The target is an Imm33 domain-containing immunity protein from Actinomycetes; the sequence may cover just one domain. Its site combines strands bearing hydrophobic and charged side chains with neighbouring loops and a little helix.

Target: MSQYVEFIPKAGAAMTTHNVLNGAGRIKWMLRVPPKAPADNGWRIFSEIDTSEYLADTNNFEIVDYNELCGMEPALIGIWDLPIGSDLQMVIDEDGKHIFDTPTGRKIPLEEQYIPPQFRQ

Starting antibody Fv: VH: QVQLVQSGAEVKKPGASVKVSCKASGYTFTNYYMNWVRQAPRQGLEWMGMIDPENGDTRYAQKFKDRVTMTRDTSTSTVYMELSSLRSEDTAVYYCARGLGGPSRGRLSYWGQGTLVTVSS VL: DIVMTQTPLSLSVTPGQPASISCRSSESLKGGFYIEKLYWYLHKPGQPPQLLIYLISVRASGVPDRFSGSGSGTDFTLKISRVEAEDVGVYYCMQSLEYPLTFGGGTKVEIK

Backbone model:
């Protein structure tokens, strides 16, 4: 059993797909929508294999603690405080994982990404 | 800066075909869907279809499926929409509009200037 | 096909007064993951359409905060808190939950 790590205070919950949680597909798309409930942080996390048809079926998604998702994919830490309406994709190359703003194609530099409180000093 | 520049106005007779071009610049052409939307005089906006420039895959509204062909040329970053068997009711302004990839693919943030096609005997 | 129905067909508004536009979809737009793919566009005279609102309520870049969107399921509203002369044009709602993408019939906004 993995130990829970709180990277982000009061991060709440996000929604993701079974393909992400069971490892069938790599996280590719991250969209932040208006929250539906107080605990909902608005993040929606999708795998590279999630089709439109798959996403239309409510049985294929789950509500998950955001810090647990960050433990599975640390790149999600850096996007934490990007605003509602953010539409991002993760691209992996020989230099590592990179976050791109989908509408503009702009790479989000590490300097603009969230740093957990315990790593800021 | 994202820019979509369309070909000029056309006058056609019923039964002819028209091919409208849309040249894209300021972004990675193959990473975004291109949509076509038209507006007939005193009418609303009507989605005709879209093309994925990466692989050329298309999706057409059923109304146009037998008469429309969308293609692209990645070497010139240009998409084309060809409408055949023209009728007077096809008189309209035709727009190309860039859509996003992934779960937000229907978000049409950038539009061409429009191309007036007039069909008259 | 999802039919989008807008009301009213036209509005004539005194500058500085509020305006409200209704959009109704023939099917719920509540897709999976509580992502409601509902958009608002403004088509000003002599210009191509421009995106105002996406995801029901999120303003596109550069859109003034006097524009707000709300709603859920089948019923959606665009509000302009204080109409200005530059807001003249035809407003369209659109859904992208499923293909074909479909627009509402439009609401013409004029200044009196």
């Amino acid at each position: 059993m993995s130990q829970y790590v709180e990277f982000i205070p009061k991060a709440g919950a996000a929604m993701t797909t079974h393909n992400v949680l069971n490892g069938a597909g790599r996280i590719k798309w991250m969209l932040r929508v208006p929250p539906k409930a107080p605990a909902d942080n608005g993040w929606r996390i999708f795998s590279e294999i999630d089709t439109s048809e798959y996403l239309a079926d409510t049985n294929n998604f789950e509500i998950v603690d955001y810090n647990e998702l960050c433990g599975m994919e640390p790149a999600l830490i850096g996007i934490w405080d990007l605003p509602i309406g953010s539409d991002l994709q993760m691209v992996i190359d020989e230099d590592g994982k990179h976050i791109f703003d989908t509408p503009t194609g702009r790479k989000i530099p590490l300097e603009e990404q969230y740093i957990p409180p315990q790593f800021r000093q | 800066q994202v820019q979509l520049v369309q070909s000029g106005a056309e006058v056609k007779k019923p039964g002819a075909s028209v091919k409208v071009s849309c040249k894209a610049s300021g972004y990675t052409f193959t990473n975004y869907y291109m949509n076509w939307v038209r507006q007939a005089p005193r009418q609303g906006l009507e989605w005709m279809g879209m093309i994925d420039p990466e692989n050329g895959d298309t999706r057409y509204a059923q109304k146009f499926k037998d008469r429309v062909t969308m293609t692209r040329d990645t070497s010139t970053s240009t998409v084309y929409m060809e409408l055949s068997s023209l009728r007077s009711e096809d008189t309209a302004v035709y727009y190309c509009a860039r859509g996003l990839g992934g779960p937000s693919r229907g978000r049409l943030s950038y539009w061409g200037q429009g191309t007036l096609v007039t069909v008259s005997s | 096909d999802i039919v989008m129905t807008q009301t009213p067909l036209s509005l004539s508004v005194t500058p500085g007064q509020p305006a409200s536009i209704s959009c109704r979809s023939s099917e719920s737009l509540k897709g999976g993951f509580y992502i409601e793919k509902l958009y608002w566009y403004l088509h000003k005279p002599g210009q191509p359409p421009q995106l105002l609102i996406y995801l029901i309520s999120v303003r596109a870049s550069g859109v003034p905060d006097r524009f707000s969107g709300s709603g859920s399921g089948t019923d959606f509203t665009l509000k302009i808190s204080r109409v200005e002369a530059e807001d003249v044009g035809v407003y369209y709602c659109m859904q992208s939950l499923e293909y074909p993408l479909t627009f509402g019939g439009g609401t013409k906004v004029e200044i009196k």

All structures and binding outcomes here are computed predictions, not laboratory measurements. Numbering runs sequentially along each chain. Binder residues are marked VH or VL, and unmarked residues are the target's. Each variant is built on, and compared with, the best design so far, called the incumbent.

VL Leu55, in CDR-L2, rests against Val33. How does the VL Leu55→Val variant fare?

Result: It is predicted to fare worse. No reliable bound structure emerges, but the shorter valine may fall short of Val33.

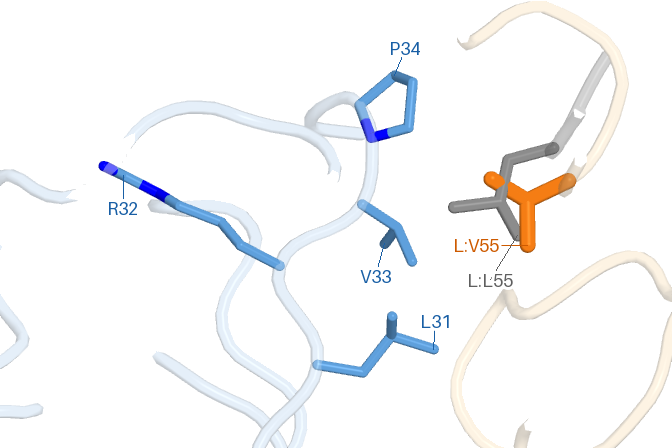
VL Leu55→Val near Leu31, Arg32, Val33 and Pro34, with the old side chain gray, the new one orange and target residues blue. Here and below, any dashes link polar atoms that lie close in one sampled model; the text counts only contacts that most of the models share.

In CDR-H3, VH Leu100 lies against Pro103, and VH Ser104 hydrogen-bonds to Asp87. Is VH Leu100→Lys with VH Ser104→Asn an upgrade or a downgrade?

Result: A predicted downgrade, with the binder's placement uncertain. The pair may disturb a nonpolar contact, a hydrogen bond or both; neither substitution can be blamed alone.

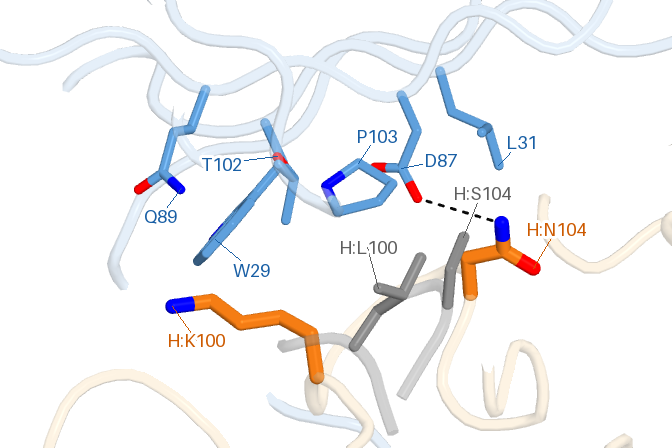
VH Leu100→Lys and VH Ser104→Asn near Trp29, Asp87, Thr102 and Pro103.

With VH Leu100→Trp alone, replacing that same contact with Pro103, is binding tightened or loosened?

Result: Loosened, by the look of the prediction. The new contacts cannot be established, though the bulky indole may fit poorly where leucine sat.

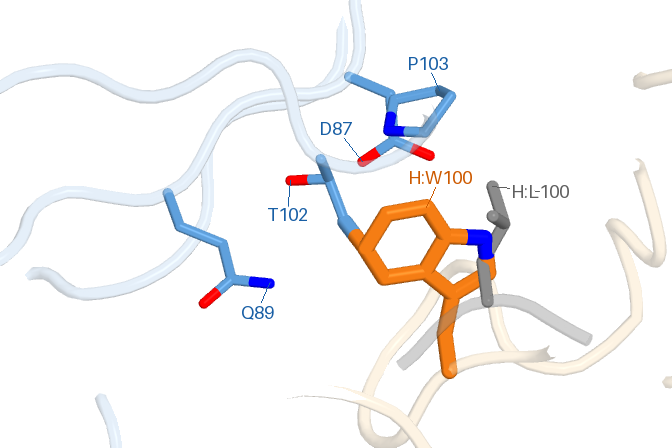
VH Leu100→Trp beside Asp87, Gln89, Thr102 and Pro103.

VH Pro103, in CDR-H3, nestles against Trp29 and Phe46. Is VH Pro103→Tyr cause for hope or for worry?

Result: Worry, as binding is predicted to worsen. The modelled complex is unreliable, but proline's compact ring plausibly both shapes the loop and fits these aromatics in a way tyrosine cannot.

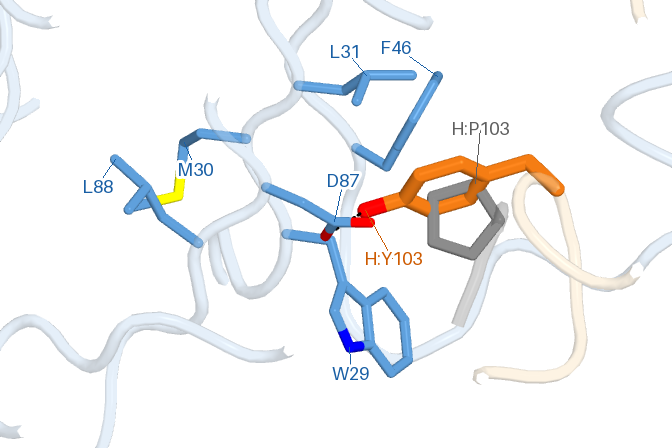
VH Pro103→Tyr among Trp29, Leu31, Phe46 and Asp87.

The framework residue VL Tyr54 lies against Gly85 and hydrogen-bonds to its backbone. Is VL Tyr54→Asn affinity-enhancing, affinity-reducing or affinity-neutral?

Result: Affinity-reducing, as computed, with no dependable binding geometry. Asparagine can form hydrogen bonds, but probably lacks the reach and flat surface needed here.

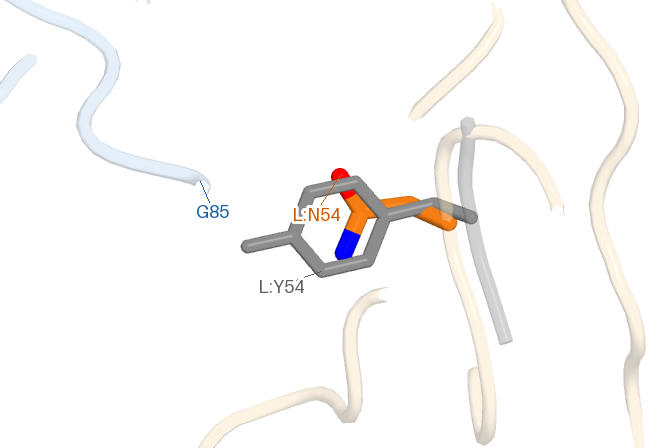
VL Tyr54→Asn beside Gly85.

VL Val58, in CDR-L2, contacts Pro34. How does VL Val58→Phe fare against the incumbent?

Result: It is expected to fare worse. Where the binder sits becomes unclear; a phenyl ring may be too large for this spot. The starting design remains the incumbent.

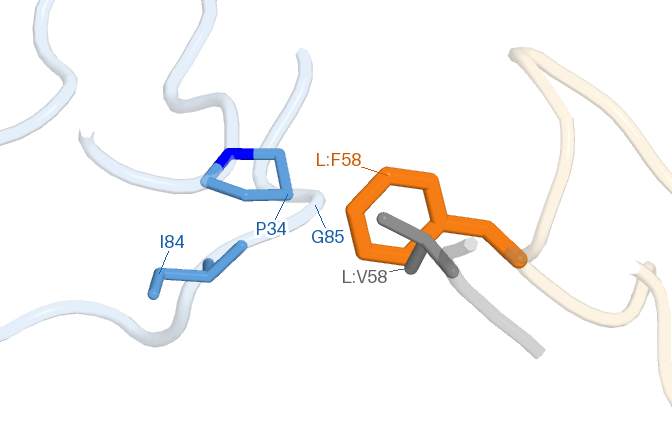
VL Val58→Phe near Pro34, Ile84 and Gly85.

VH Gly101, in CDR-H3, only grazes Trp29 and Thr102. For binding, is VH Gly101→Lys an upgrade or a downgrade?

Result: A large predicted upgrade, and the new incumbent. The lysine also just grazes those residues. Elsewhere, VH Arg107 gains a salt bridge with Asp87, while VH Tyr32 loses its packing against Thr102. Lysine's own contacts do not explain the gain, which may come from restricting the loop's shape.

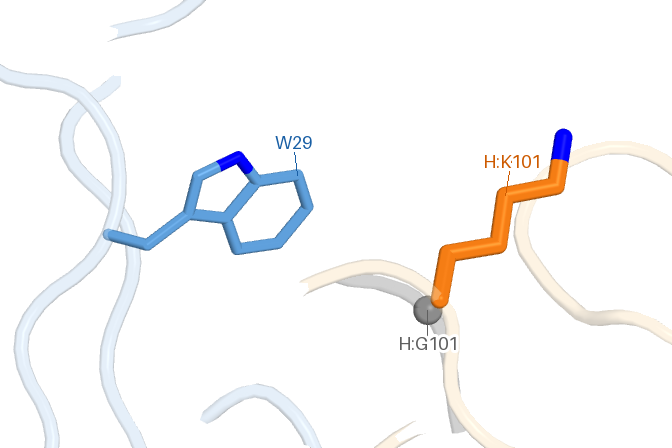
VH Gly101→Lys beside Trp29.

Next door, VH Gly102 brushes Trp29. Does VH Gly102→Val tighten or loosen binding?

Result: It loosens predicted binding greatly, leaving no trustworthy placement. Glycine permits backbone angles that branched valine disfavours, and the loop may need them here.

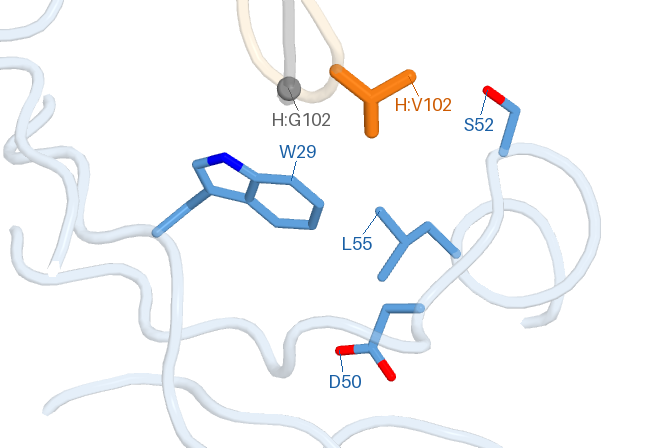
VH Gly102→Val near Trp29, Asp50, Ser52 and Leu55.

VL Ser57, in CDR-L2, makes faint contact with Pro34. Should VL Ser57→Tyr be welcomed or feared?

Result: Feared, since binding is predicted to be far worse. Tyrosine settles against Pro34, but the salt bridge from VH Arg107 to Asp87 disappears. Accommodating the ring may shift the wider interface.

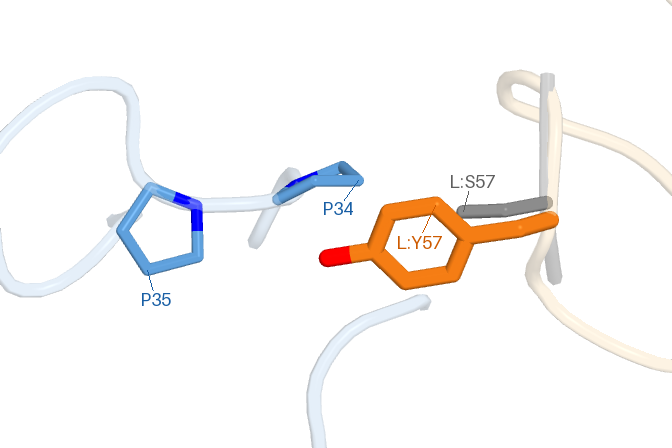
VL Ser57→Tyr beside Pro34 and Pro35.

VL Ile35, in CDR-L1, fits against Leu31, Val33, Arg44 and Phe46. How would you categorise VL Ile35→Leu: affinity-enhancing, reducing or neutral?

Result: Affinity-reducing, in the prediction. Leucine keeps only Arg44 and Phe46, and the salt bridge from VH Arg107 to Asp87 is lost. New packing of VH Leu100 against Thr102 and VL Leu55 against Leu31 does not compensate. Isoleucine's branching apparently matches this patch better, despite the identical size.

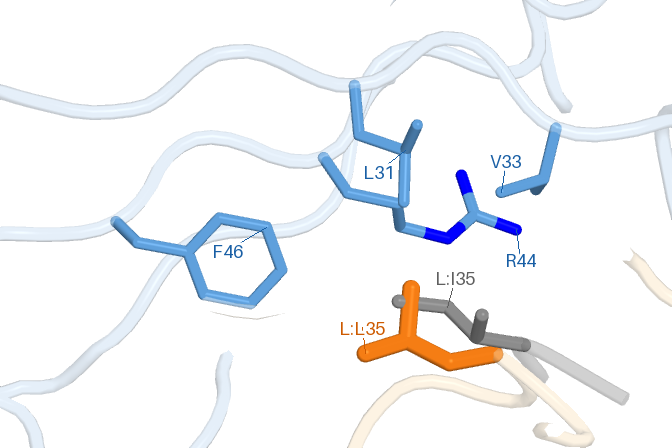
VL Ile35→Leu among Leu31, Val33, Arg44 and Phe46.

VL Lys30, also in CDR-L1, has no lasting contact with the target. How does the VL Lys30→Leu variant fare?

Result: It is predicted to fare better and becomes the incumbent, retaining VH Lys101. Leucine only skims Lys36, so packing explains little. Removing a positive charge near that target lysine may ease repulsion.

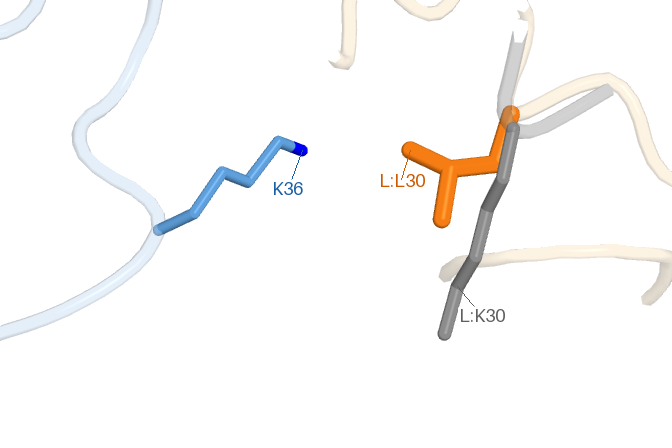
VL Lys30→Leu beside Lys36.

VH Leu100 still contacts Pro103. VL Phe33, in CDR-L1, presses against Met15, Thr16, Thr17, Arg44, Phe46, Leu55 and Phe61, and its backbone hydrogen-bonds to Arg44. Is VH Leu100→Asn with VL Phe33→Tyr a step up or down?

Result: A predicted step down. The tyrosine keeps the backbone bond but loses all that packing, while the asparagine trades Pro103 for contact with Thr102 and a hydrogen bond to Asp87. VH Arg59 gains a salt bridge with Glu53, and VH Lys101 and VH Arg105 settle against Trp29 and Ser52 respectively. Meanwhile, VL Ile35 loses Leu31 and VL Leu55 loses Pro34. The added hydroxyl may suit a largely nonpolar pocket poorly, though this variant cannot separate the two substitutions.

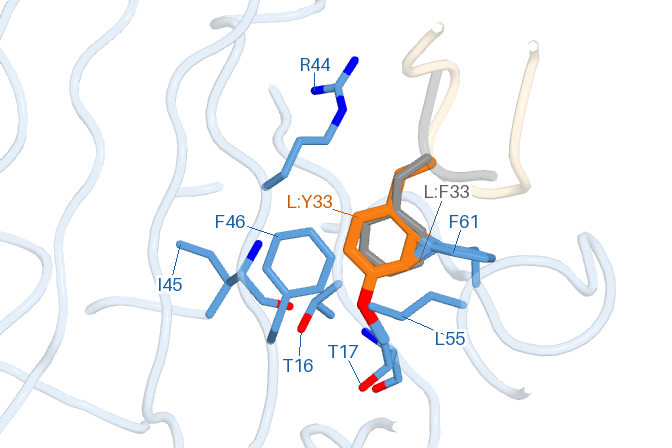
VL Phe33→Tyr near Thr16, Thr17, Arg44, Phe46, Leu55 and Phe61.

In CDR-H3, VH Arg107 forms its salt bridge with Asp87, while VH Ser109 has no consistent target partner. With VH Arg107→Gln and VH Ser109→Asp, is binding tightened or loosened?

Result: Tightened, as modelled, and both substitutions join the incumbent. Glutamine makes no stable contact and aspartate lightly touches Pro103, so the salt bridge is dispensable in this setting. The contacts do not explain the gain; the pair may help by reducing the loop's positive charge.

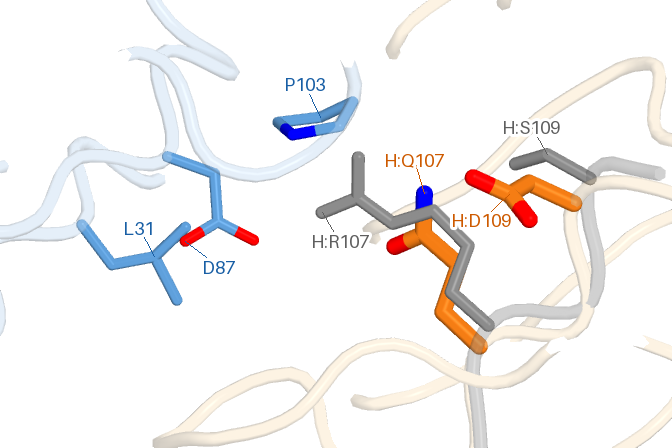
VH Arg107→Gln and VH Ser109→Asp near Leu31, Asp87 and Pro103.

VH Gly102 still scarcely meets Trp29. Is VH Gly102→Trp grounds for optimism or concern?

Result: Concern, as binding is expected to weaken. Tryptophan lies against Trp29, Phe46, Asp50 and Leu55 and hydrogen-bonds to Ser52, but VH Pro103 loses contact with Leu31. The added contacts may come at the cost of the loop's preferred shape.

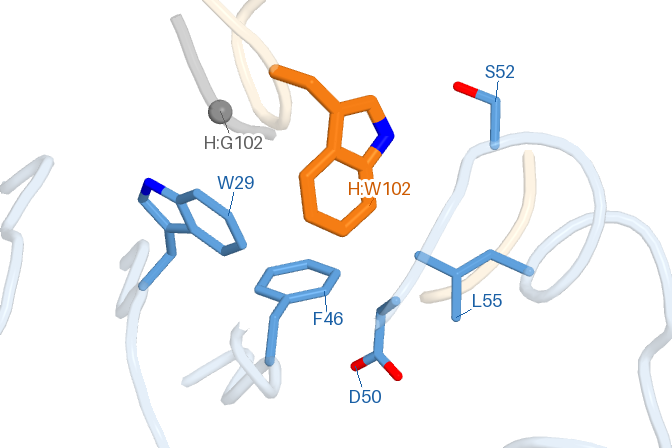
VH Gly102→Trp among Trp29, Phe46, Asp50, Ser52 and Leu55.

At the same glycine beside Trp29, is VH Gly102→Lys affinity-enhancing, affinity-reducing or affinity-neutral?

Result: Predicted to be affinity-reducing. Lysine hydrogen-bonds to the Asp50 backbone and VH Tyr32 regains packing against Thr102, but VH Arg105 loses its bond to Ser52 and VL Ile35 loses Phe46. Branched, aromatic and charged replacements all do worse, suggesting that glycine's small size or backbone freedom matters.

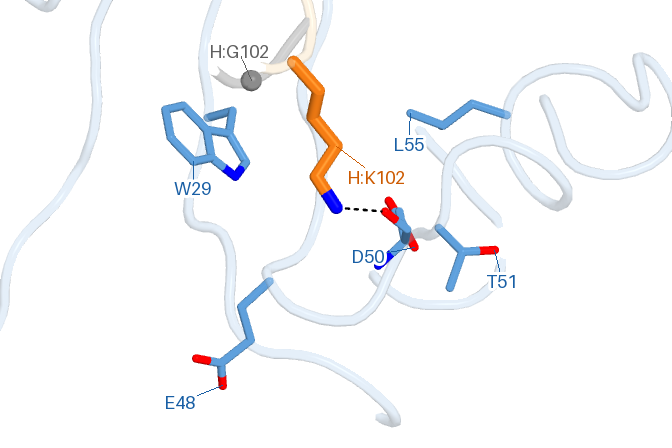
VH Gly102→Lys near Trp29, Glu48, Asp50, Thr51 and Leu55.

VH Tyr32, in CDR-H1, hydrogen-bonds to the Thr102 backbone. How does VH Tyr32→Phe fare?

Result: About equally in predicted binding, so the incumbent keeps its tyrosine. Phenylalanine gives up the hydrogen bond but rests against Thr102 and Pro103, which may offset the loss.

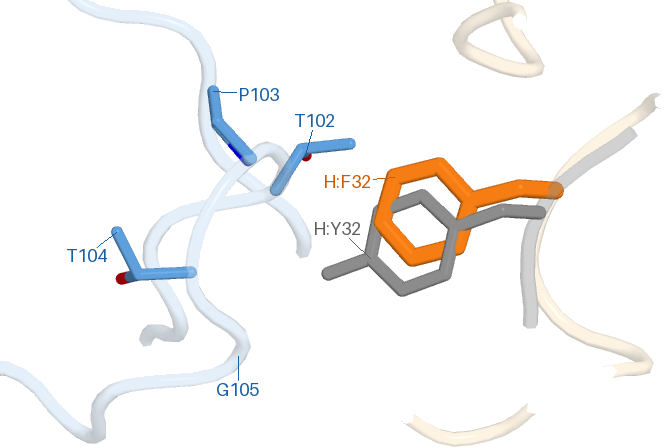
VH Tyr32→Phe beside Thr102, Pro103, Thr104 and Gly105.

The best design overall carries VH Gly101→Lys, VH Arg107→Gln, VH Ser109→Asp and VL Lys30→Leu. It is predicted to bind far better than the start, with a confidently modelled interface.

Final design: VH: QVQLVQSGAEVKKPGASVKVSCKASGYTFTNYYMNWVRQAPRQGLEWMGMIDPENGDTRYAQKFKDRVTMTRDTSTSTVYMELSSLRSEDTAVYYCARGLKGPSRGQLDYWGQGTLVTVSS VL: DIVMTQTPLSLSVTPGQPASISCRSSESLLGGFYIEKLYWYLHKPGQPPQLLIYLISVRASGVPDRFSGSGSGTDFTLKISRVEAEDVGVYYCMQSLEYPLTFGGGTKVEIK

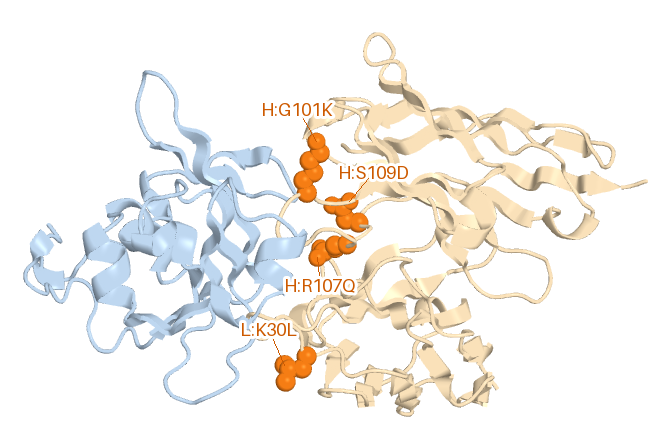
The final complex, with the target pale blue, the binder pale orange and side chains that differ from the start as orange spheres.

Against this target, the predictions favour a closely fitted hydrophobic centre: VL Phe33 among Met15, Phe46, Leu55 and Phe61, VL Ile35 across Leu31 and Val33, and compact VH Pro103 against Trp29 and Phe46. Around it, they favour aliphatic side chains at VH Leu100, VL Leu55 and VL Val58, the ring and hydroxyl of VL Tyr54, and either tyrosine or phenylalanine at VH position 32. The final interface also pairs VH Arg98 with the Pro103 backbone, VH Ser104 with Asp87, VH Arg105 with Ser52, and VL Tyr34 and VL Glu36 with Lys36, though no variant tests these individually.

The predicted gains come from positions that end up with little direct contact: lysine at VH 101, leucine at VL 30, and glutamine with aspartate at VH 107 and 109. The predictions argue against replacing VH Gly102, resizing or reshaping the fitted hydrophobic side chains, and putting large rings at VL 57 or 58, even where a substitution adds contacts.